# Editing a helical minibinder against a HicA family toxin

The target is a type II toxin-antitoxin system HicA family toxin from *Faecalicatena contorta* (the sequence may be one domain of it).

Target sequence: MWYFFDILNSNKLTFDIICDIMCIKGIIMSTIEKRIKKFYRKPIPNDITFDDVETLAYYYGCIIKTGGKHGIKVAHVPSGTVIPIPRHGKNVEEAYIKQLKDLFDSIKEEQP

Starting design, a 76-residue minibinder: SKSERKRILKRMLEYLSEGEKGLVDALRYLKRKLKKAAEEGDEKGAIRILPIIDIIIPILTIISILKKIIQAMLAQ

Here is the predicted structure of the unmutated complex.
Amino acid sequence: MWYFFDILNSNKLTFDIICDIMCIKGIIMSTIEKRIKKFYRKPIPNDITFDDVETLAYYYGCIIKTGGKHGIKVAHVPSGTVIPIPRHGKNVEEAYIKQLKDLFDSIKEEQP
Amino acid sequence: SKSERKRILKRMLEYLSEGEKGLVDALRYLKRKLKKAAEEGDEKGAIRILPIIDIIIPILTIISILKKIIQAMLAQ
């Protein structure tokens, strides 16, 4: 239970809203943690989907641009990095997973 | 003047309460959106909502502290 907002508990309605949010957040973070664990597995999996990549890109604060049938571009505005990823099926090829790992790792290192 | 100070403090409480109500309404709306995203399996929608919530909650905490301080000053 997240009690770091005990000051807010004098307003029961606000406290209840925050508690509900924390429960939902826990469920969402559990599913994201599963995607991260899969993405960083060794050897590099052959079943990383575009949905996996898009979800993780949003999680790390990237922007997704789509070109329809031409795949996606993962852009990290603060660093200026852009990784174009062609679509040749539902899965992302290993070469692009390596580039994405480099980007995501660099983002994590920049965060205090 | 003691009377003028109390009038200013009461007005500050009014503004803080209006701001607090607005942020609580925003949290209630964001909770509904977050719950809907979770129910529909829309992880991307949920991930984009969470940072906004993370900004609002500390602001509400600060507002609550300020209101308590002003209420204590008014009780003197």

Nothing here was measured in a lab: the structures are modelled, and each effect was called from how a structure prediction model scored the interface.

## E43D + S64Q + K67R + Q71V

Predicted annotation for E43D + S64Q + K67R + Q71V, made on the starting design: affinity-enhancing. All four positions are in the binder's second helix. Asp43 kept the salt bridge to target Arg35 that Glu43 had made, and it still touched Thr31, though without the hydrogen bond. Ser64 had only grazed the target, while Gln64 hydrogen-bonded to Asn11 and Thr14. Arg67 and Val71 both reached Ile7, and Val71 also met Tyr3; the old residues had touched nothing there. Glutamine's longer polar side chain probably helped at 64, but the four edits can't be separated. All four were carried into the working design.

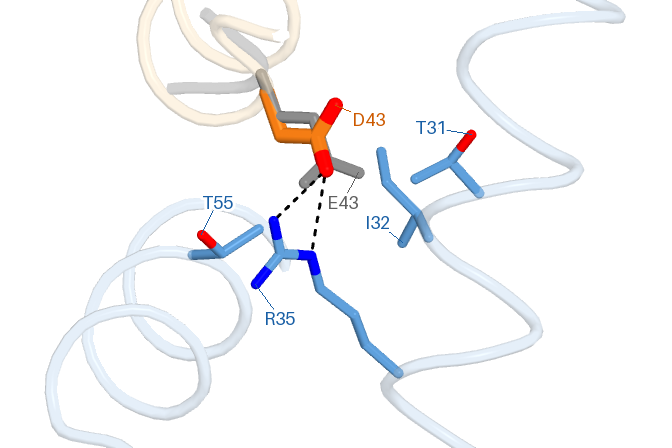
Close-up of E43D, with the old side chain in gray, the new one in orange, and target residues Thr31, Ile32, Arg35 and Thr55 in blue. In every panel, a dashed line is a polar contact in that particular model; the description keeps to bonds found in a majority of the models.

## R48H + P51E + A75M

Scoring R48H + P51E + A75M suggests essentially unchanged binding to the target. In the second helix, His48 rested against target Tyr58 just as Arg48 had. Position 51 had no target contact before or after. Met75, near the end of the helix, picked up Phe4, where Ala75 had touched nothing. Elsewhere, binder Asp54 lost its salt bridge to target Lys25. The new nonpolar contact may have offset that loss. The working design stayed as it was.

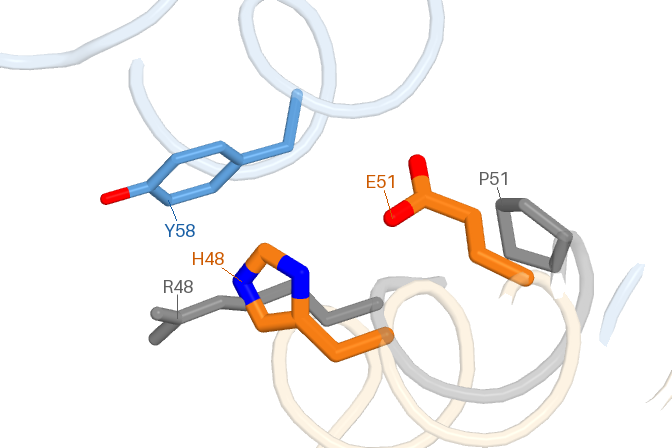
Close-up of R48H and P51E, with target residue Tyr58.

## K10L + K44Y + A46R

When K10L + K44Y + A46R was introduced into the working design, predicted binding to the target declined sharply. The model no longer placed this candidate with confidence, so there are no new contacts to read. Before the edits, Lys10 in the first helix only grazed Tyr3. In the second helix, Lys44 made salt bridges to Asp51 and Glu54 and lay along Thr55 and Tyr58, while Ala46 sat against Ile28. A large, charged arginine looks like a poor match for that isoleucine, though this is a guess about one edit of three. None was kept.

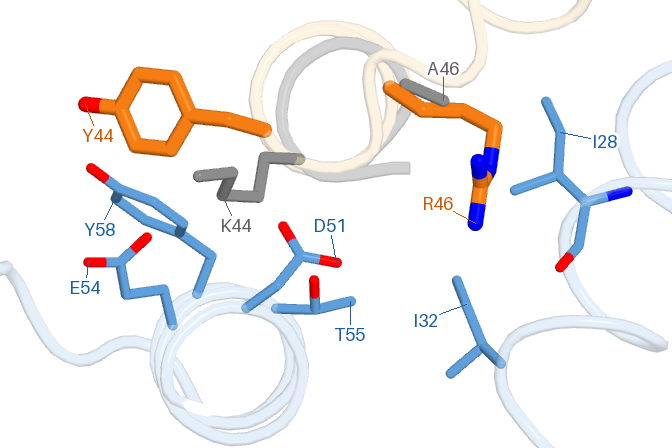
Close-up of K44Y and A46R, with the variant laid onto the earlier design's pose, and target residues Ile28, Ile32, Asp51, Glu54, Thr55 and Tyr58.

## R28Q + K35D + A46K

Regarding the target, the R28Q + K35D + A46K candidate was predicted to be a much worse binder than the working design. Again the model gave no dependable placement. What was at stake is clear enough: in the first helix, Arg28 lay against target Ile17 and Lys35 against Ile24, and in the second, Ala46 met Ile28. A46K would bring a long charged side chain to a nonpolar neighbor, which may have hurt, but the set doesn't isolate it. The working design was unchanged.

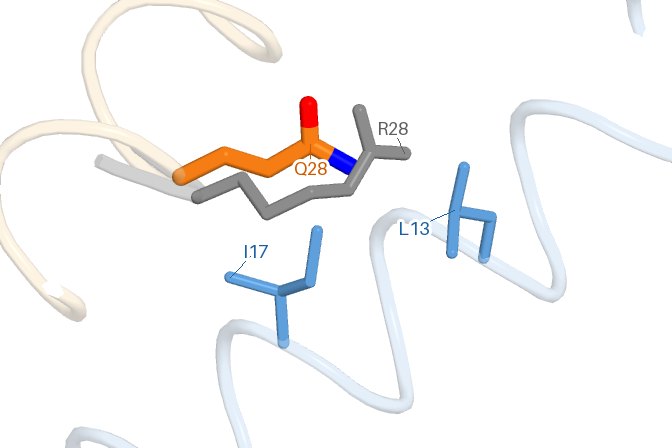
Close-up of R28Q, with target residues Leu13 and Ile17.

## A38R + D43S + I47W + Q64Y

Swap in A38R + D43S + I47W + Q64Y and the binder ends up much weaker, by prediction. Arg38, late in the first helix, touched Ile24, Ile27 and Ile28, where Ala38 had met only Ile28. Ser43 lost the salt bridge to Arg35 and merely brushed Thr55. Trp47 kept Ile32, Tyr58 and Tyr59 and added Met29, but gave up Thr55. Tyr64 leaned on Asn11 without the hydrogen bonds Gln64 had made to Asn11 and Thr14. Nearby Lys44 also lost its salt bridges to Asp51 and Glu54. Uncharged serine can't pair with Arg35, which probably contributed. No edit was carried forward.

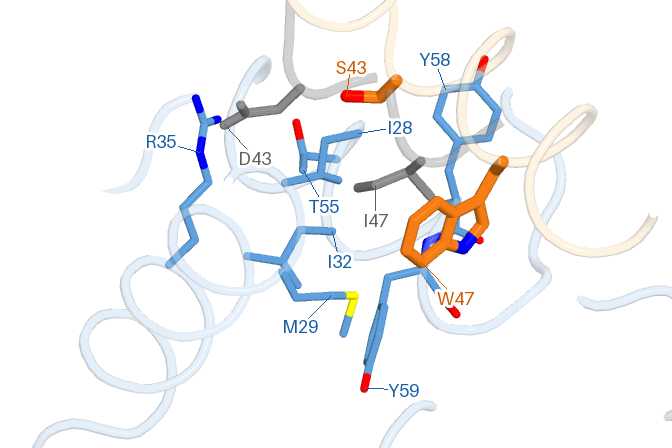
Close-up of I47W and D43S, with target residues Ile28, Met29, Ile32, Arg35, Thr55, Tyr58 and Tyr59.

## K10E + K35L + R48V

Predicted annotation for K10E + K35L + R48V: affinity-reducing. Two of the swaps changed little locally: Glu10 grazed Tyr3 as Lys10 had, and Leu35 stayed against Ile24 as Lys35 had. Val48 was different, since it no longer reached target Tyr58. Arg67, which wasn't edited, also came away from Ile7. Valine is much shorter than arginine, which likely explains the lost Tyr58 contact, if not the whole decline. The working design stood.

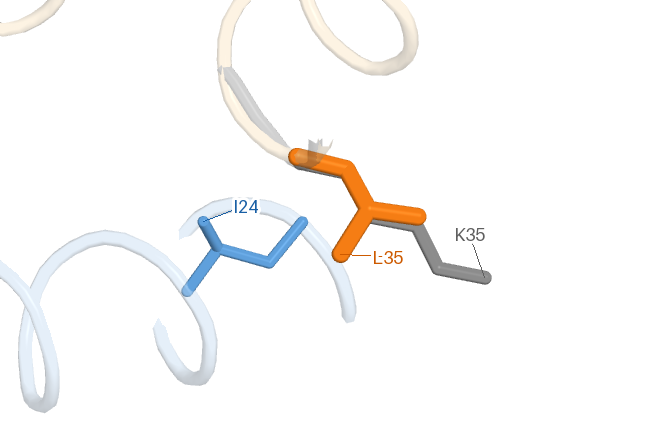
Close-up of K35L, with target residue Ile24.

## L13I + R28E + L34V + D54N

Scoring L13I + R28E + L34V + D54N suggests poorer binding to the target. Three of these positions are in the first helix. Ile13 lost Leu13's contact with Tyr3, Glu28 only skimmed Ile17, and Val34 held Ile24 but let go of Ile28. In the second helix, Asn54 replaced Asp54's salt bridge to Lys25 with a hydrogen bond. Unedited Ala38 also lost Ile28, and Ile47 lost Thr55. Valine's smaller side chain may leave Ile28 less well covered, though any of the four could matter. All were dropped.

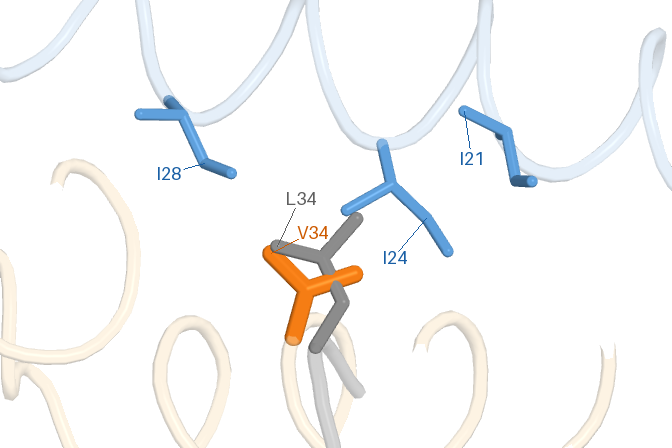
Close-up of L34V, with target residues Ile21, Ile24 and Ile28.

## L13F + K44L + L74I

When L13F + K44L + L74I was introduced into the working design, predicted binding to the target held roughly steady. Phe13 kept Tyr3 and added Ile7. Leu44 gave up both of Lys44's salt bridges, to Asp51 and Glu54, along with Thr55, but remained against Glu54 and Tyr58. Ile74 lost Leu74's contact with Tyr3. Around them, Asp43 gained a hydrogen bond to Thr31, while Ile47 lost Thr55 and Asp54 lost its salt bridge to Lys25. Phenylalanine's larger nonpolar surface may have balanced some of the losses. The edits weren't adopted.

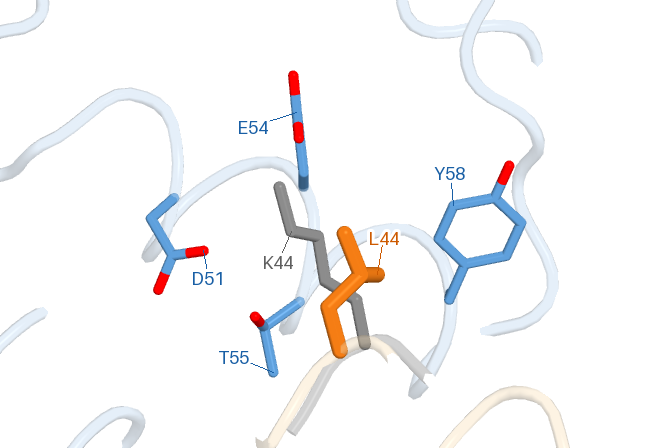
Close-up of K44L, with target residues Asp51, Glu54, Thr55 and Tyr58.

## D43E + A46G + R48P + R67K

Regarding the target, the D43E + A46G + R48P + R67K candidate was predicted to be a worse binder than the working design. Glu43 kept the Arg35 salt bridge and touched Ile28, Thr31 and Ile32, so that position looked well served. The others lost ground: Gly46 hardly met Ile28, Pro48 no longer touched Tyr58, and Lys67 no longer touched Ile7. Leu27 did gain Ile21. Glycine has no side chain beyond a hydrogen, which probably explains the thin contact at Ile28. The working design was kept.

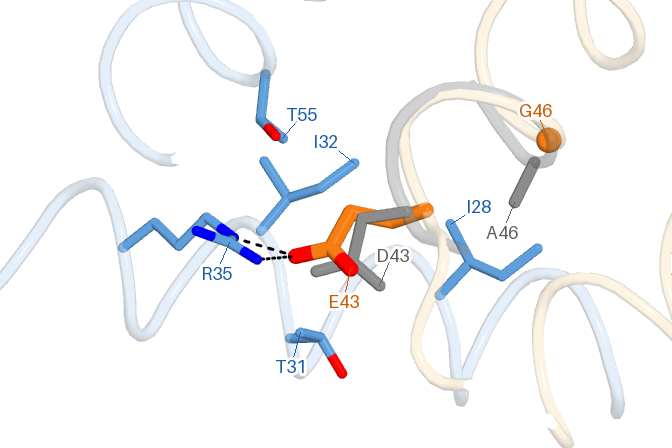
Close-up of D43E and A46G, with target residues Ile28, Thr31, Ile32, Arg35 and Thr55.

## R48W + K68Y + V71L + L74I

Swap in R48W + K68Y + V71L + L74I and the binder ends up far weaker, according to the model. Trp48 lost Arg48's contact with Tyr58, Tyr68 lost Lys68's contact with Ile7, and Ile74 lost Leu74's contact with Tyr3. Leu71 held both Tyr3 and Ile7, as Val71 had. The bulky aromatics at 48 and 68 may simply fit badly, but the lost contacts look too modest to explain so large a drop. Nothing was carried forward.

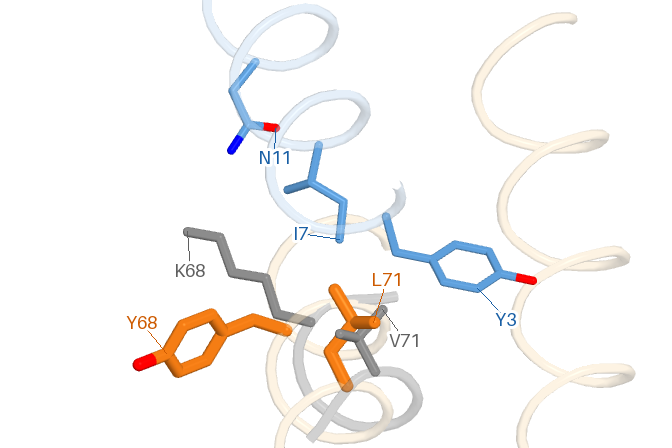
Close-up of V71L and K68Y, with target residues Tyr3, Ile7 and Asn11.

## L27W + L50Y + I53D

Predicted annotation for L27W + L50Y + I53D: strongly affinity-reducing. The model found no placement it trusted, so only the earlier contacts can be discussed. Leu27 in the first helix had skimmed Ile17 and Ile21. In the second helix, Leu50 lay against the target's Lys25 and Ile53 against its Ile21. I53D would set a negative charge beside a nonpolar isoleucine, a plausible source of trouble, although the other two edits came with it. The working design remained in place.

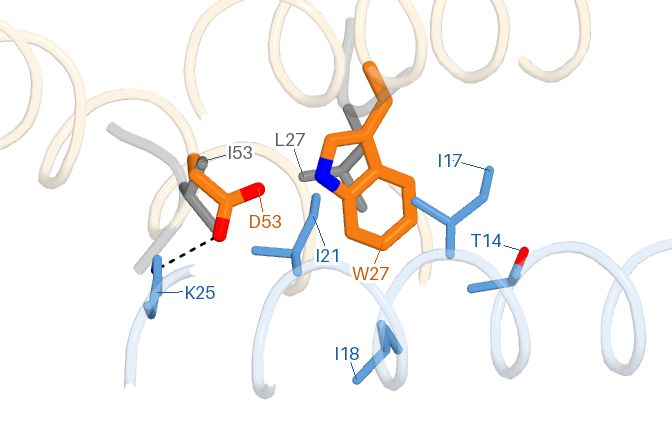
Close-up of L27W and I53D, with target residues Thr14, Ile17, Ile18, Ile21 and Lys25.

## K10W + L50D + L74W

Scoring K10W + L50D + L74W suggests poorer binding to the target, even though two edits gained contacts. Trp10 sat firmly against Tyr3, where Lys10 had only grazed it. Asp50 stayed on Lys25 and added a salt bridge, as opposite charges would allow. Trp74, however, lost Leu74's contact with Tyr3, and neighboring Val71 lost Tyr3 as well. The contacts don't settle why the balance came out negative. The edits were set aside.

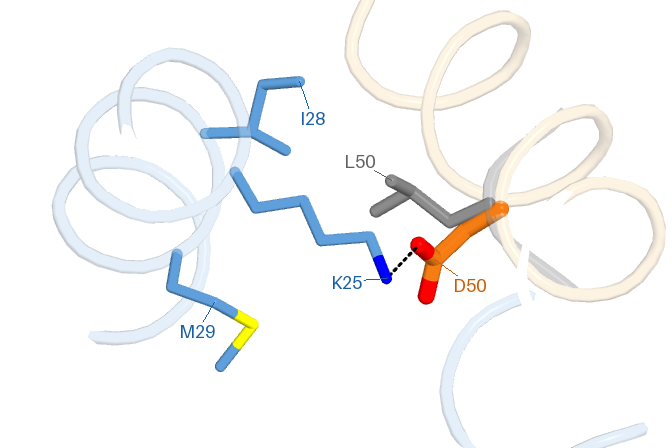
Close-up of L50D, with target residues Lys25, Ile28 and Met29.

## K31T + R48Y + I53M + L60F

When K31T + R48Y + I53M + L60F was introduced into the working design, predicted binding to the target fell steeply, and no reliable placement came out. Beforehand, Lys31 in the first helix made a salt bridge to target Asp20 and lay against Ile21. In the second helix, Arg48 met Tyr58, Ile53 met Ile21, and Leu60 met Thr14. Threonine is uncharged and can't replace lysine's salt bridge, so K31T is a reasonable suspect, but not a proven one. The working design was unchanged.

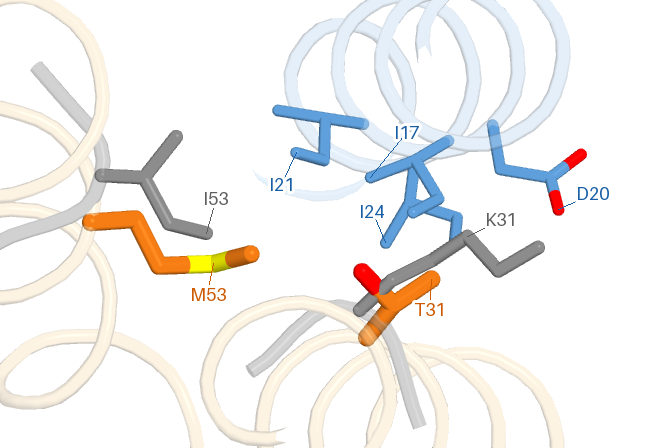
Close-up of K31T and I53M, with target residues Ile17, Asp20, Ile21 and Ile24.

## E20L + D43I + L60N

Regarding the target, the E20L + D43I + L60N candidate was predicted to be about as good a binder as the working design. That's surprising from the contacts. Leu20, in the first helix, lost Glu20's hydrogen bond to Ser10 and just brushed Asn11. Ile43 kept Thr31 but lost Arg35, salt bridge included. Asn60 only grazed Thr14. Leu13 also left Tyr3, Gln64 lost its hydrogen bond to Thr14, and Arg67 left Ile7. The one gain was Lys31 against Ile17, which hardly seems enough to compensate. The edits weren't kept.

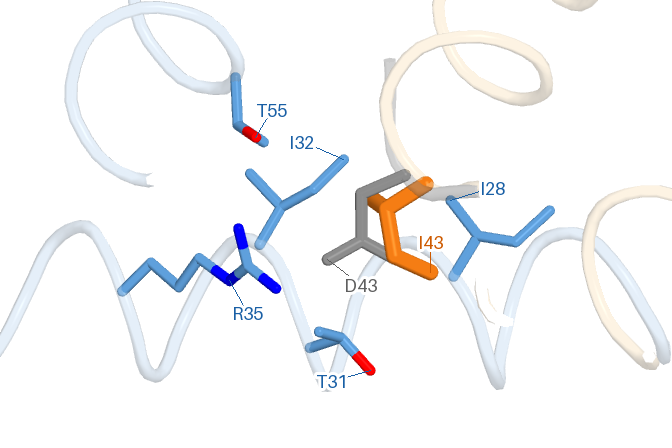
Close-up of D43I, with target residues Ile28, Thr31, Ile32, Arg35 and Thr55.

## K44Y + I47L + L74Y

Swap in K44Y + I47L + L74Y and the binder ends up stronger, by prediction. Tyr44 gave up Lys44's salt bridges to Asp51 and Glu54, but kept its contacts with Glu54, Thr55 and Tyr58 and added Ile64. Leu47 held Ile32, Tyr58 and Tyr59 while losing Thr55. Tyr74 lost Leu74's contact with Tyr3. The backbone of binder Gly41 gained a hydrogen bond to Arg35, and Asp54 lost its salt bridge to Lys25. Tyrosine's aromatic ring probably suits the mixed surface around Tyr58 and Ile64, though the credit belongs to the set. All three edits joined the working design.

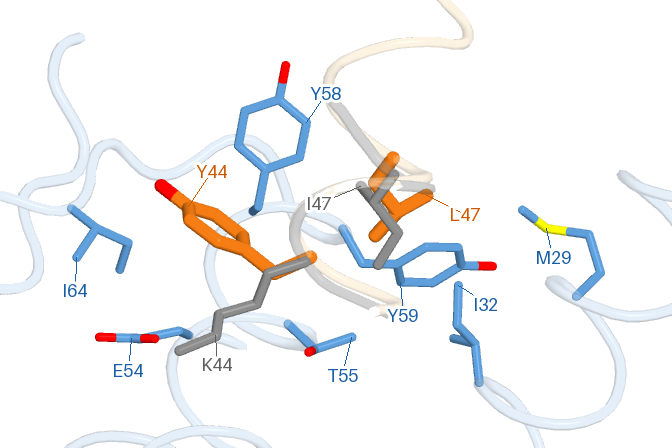
Close-up of K44Y and I47L, with target residues Met29, Ile32, Glu54, Thr55, Tyr58, Tyr59 and Ile64.

## K10E + E20K + A75M

Predicted annotation for K10E + E20K + A75M: affinity-neutral, or close to it. Position 10 no longer touched the target in the working design, and Glu10 didn't either. Lys20 made a hydrogen bond to Asn11, where Glu20 had only skimmed Ser10 and Asn11. Met75 just reached Phe4. Against that, Gln64 lost its hydrogen bond to Thr14. These are small changes at lightly used positions, which fits a flat result. The working design stayed put.

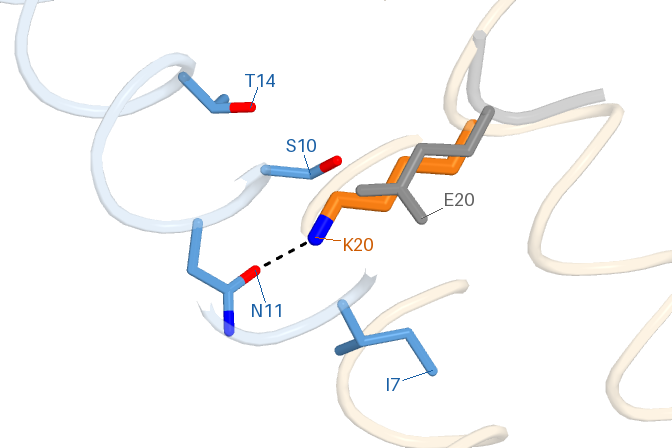
Close-up of E20K, with target residues Ile7, Ser10, Asn11 and Thr14.

## K10E + R48F + I65T + Y74L

Scoring K10E + R48F + I65T + Y74L suggests poorer binding to the target. Phe48 stayed against Tyr58, as Arg48 had been. Glu10 and Leu74 each grazed Tyr3, and position 65 touched nothing before or after. Arg67 even gained a salt bridge to Asp6. The losses were at unedited residues: Tyr44 came away from Thr55 and Ile64, and Gly41 lost its backbone hydrogen bond to Arg35. The weaker hold of Tyr44 may be what counted, but which edit disturbed it is unclear. None was adopted.

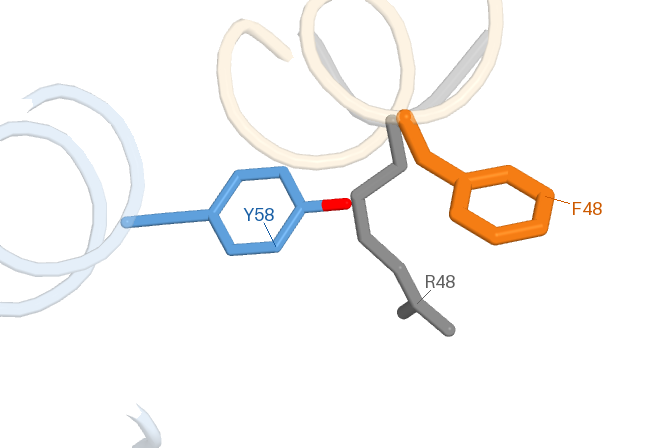
Close-up of R48F, with target residue Tyr58.

## K31F + A46G + K68E

When K31F + A46G + K68E was introduced into the working design, predicted binding to the target dropped by a large margin. Phe31 touched Ile17, Asp20, Ile21 and Ile24, more nonpolar surface than Lys31 had covered, but the salt bridge to Asp20 was gone. Gly46 barely met Ile28, and Glu68 lost Lys68's faint touch on Asn11. Leu27 gained Ile21, while Leu34 lost Ile28, Lys35 lost Ile24, and Gly41 lost its backbone hydrogen bond to Arg35. Phenylalanine can't answer Asp20's charge, which probably mattered. The working design was retained.

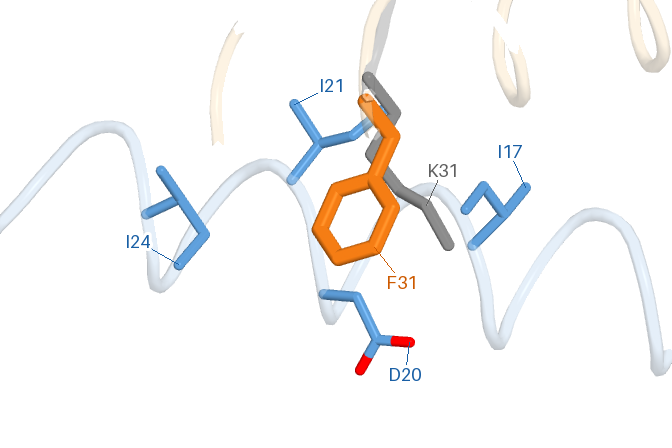
Close-up of K31F, with target residues Ile17, Asp20, Ile21 and Ile24.

## R28E + Y44F + L47Q + R67Q

Regarding the target, the R28E + Y44F + L47Q + R67Q candidate was predicted to be a worse binder than the working design. Glu28 lay against Ile17, and Gln67 held Ile7 as Arg67 had. Phe44 kept Glu54 and Tyr58 but lost Thr55 and Ile64. Gln47 kept Ile32, Tyr58 and Tyr59, and its side chain hydrogen-bonded to the backbone of Thr55 and Tyr59. Leu27 gained Ile17 and Ile21. Polar glutamine may still pay a price in a spot that suits leucine, but the contacts alone don't explain the decline. The edits were dropped.

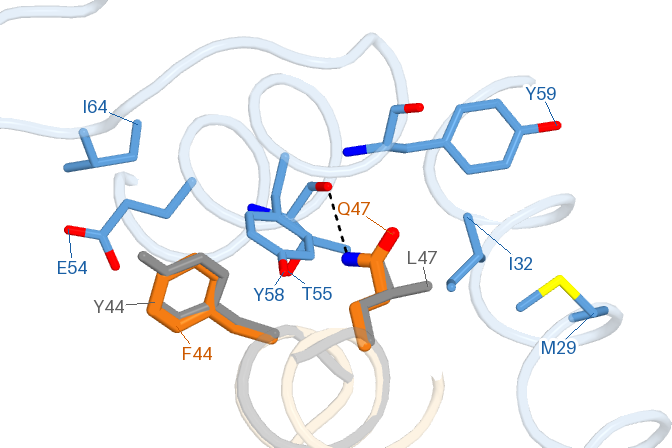
Close-up of L47Q and Y44F, with target residues Met29, Ile32, Glu54, Thr55, Tyr58, Tyr59 and Ile64.

## The design that came out on top

The best-predicted design carries E43D + S64Q + K67R + Q71V and K44Y + I47L + L74Y, and was predicted to bind better than the starting design.

Final sequence: SKSERKRILKRMLEYLSEGEKGLVDALRYLKRKLKKAAEEGDDYGALRILPIIDIIIPILTIIQILRKIIVAMYAQ

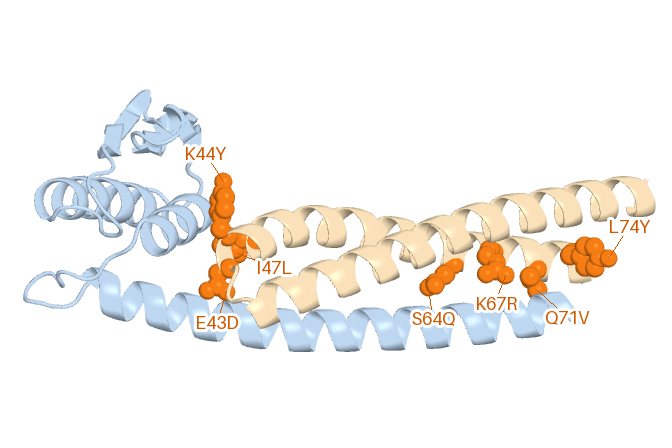
The whole final complex, with the target in pale blue, the binder in pale orange, and side chains that differ from the start as orange spheres.

## What this target wants from a binder

The predictions favor a mostly nonpolar face with a few well-placed charges. Around target Ile24 and Ile28, they favor Leu34, Lys35 and small Ala38 and Ala46. Every set that changed 46, whether to arginine, lysine or glycine, did worse, so both bulk with charge and no side chain at all look risky there. Ile53, against Ile21, also appears best left alone.

Lys31 is the charge to protect: both sets that removed its pairing with Asp20 fell far. An acid at 43 suits Arg35, but isn't strictly required, since a set with isoleucine there held level.

Near Tyr58, the predictions favor tyrosine at 44, with leucine or isoleucine at 47. Tyr44 also appeared in a set that failed badly, alongside A46R, so its benefit depends on company. At 48, arginine or histidine is the safer choice; the sets with valine, proline, tryptophan, tyrosine or phenylalanine all did worse.

Toward Ile7, Asn11 and Thr14, Gln64, Arg67 and Val71 arrived together and remain the favored combination. Positions 20 and 75 look tolerant, and the contact of residue 74 with Tyr3 seems dispensable. Finally, an added contact isn't a promise: Asp50 gained a salt bridge and Gln47 gained hydrogen bonds, yet both belonged to sets predicted to bind less well. Because edits came in groups, these are leanings to test one at a time.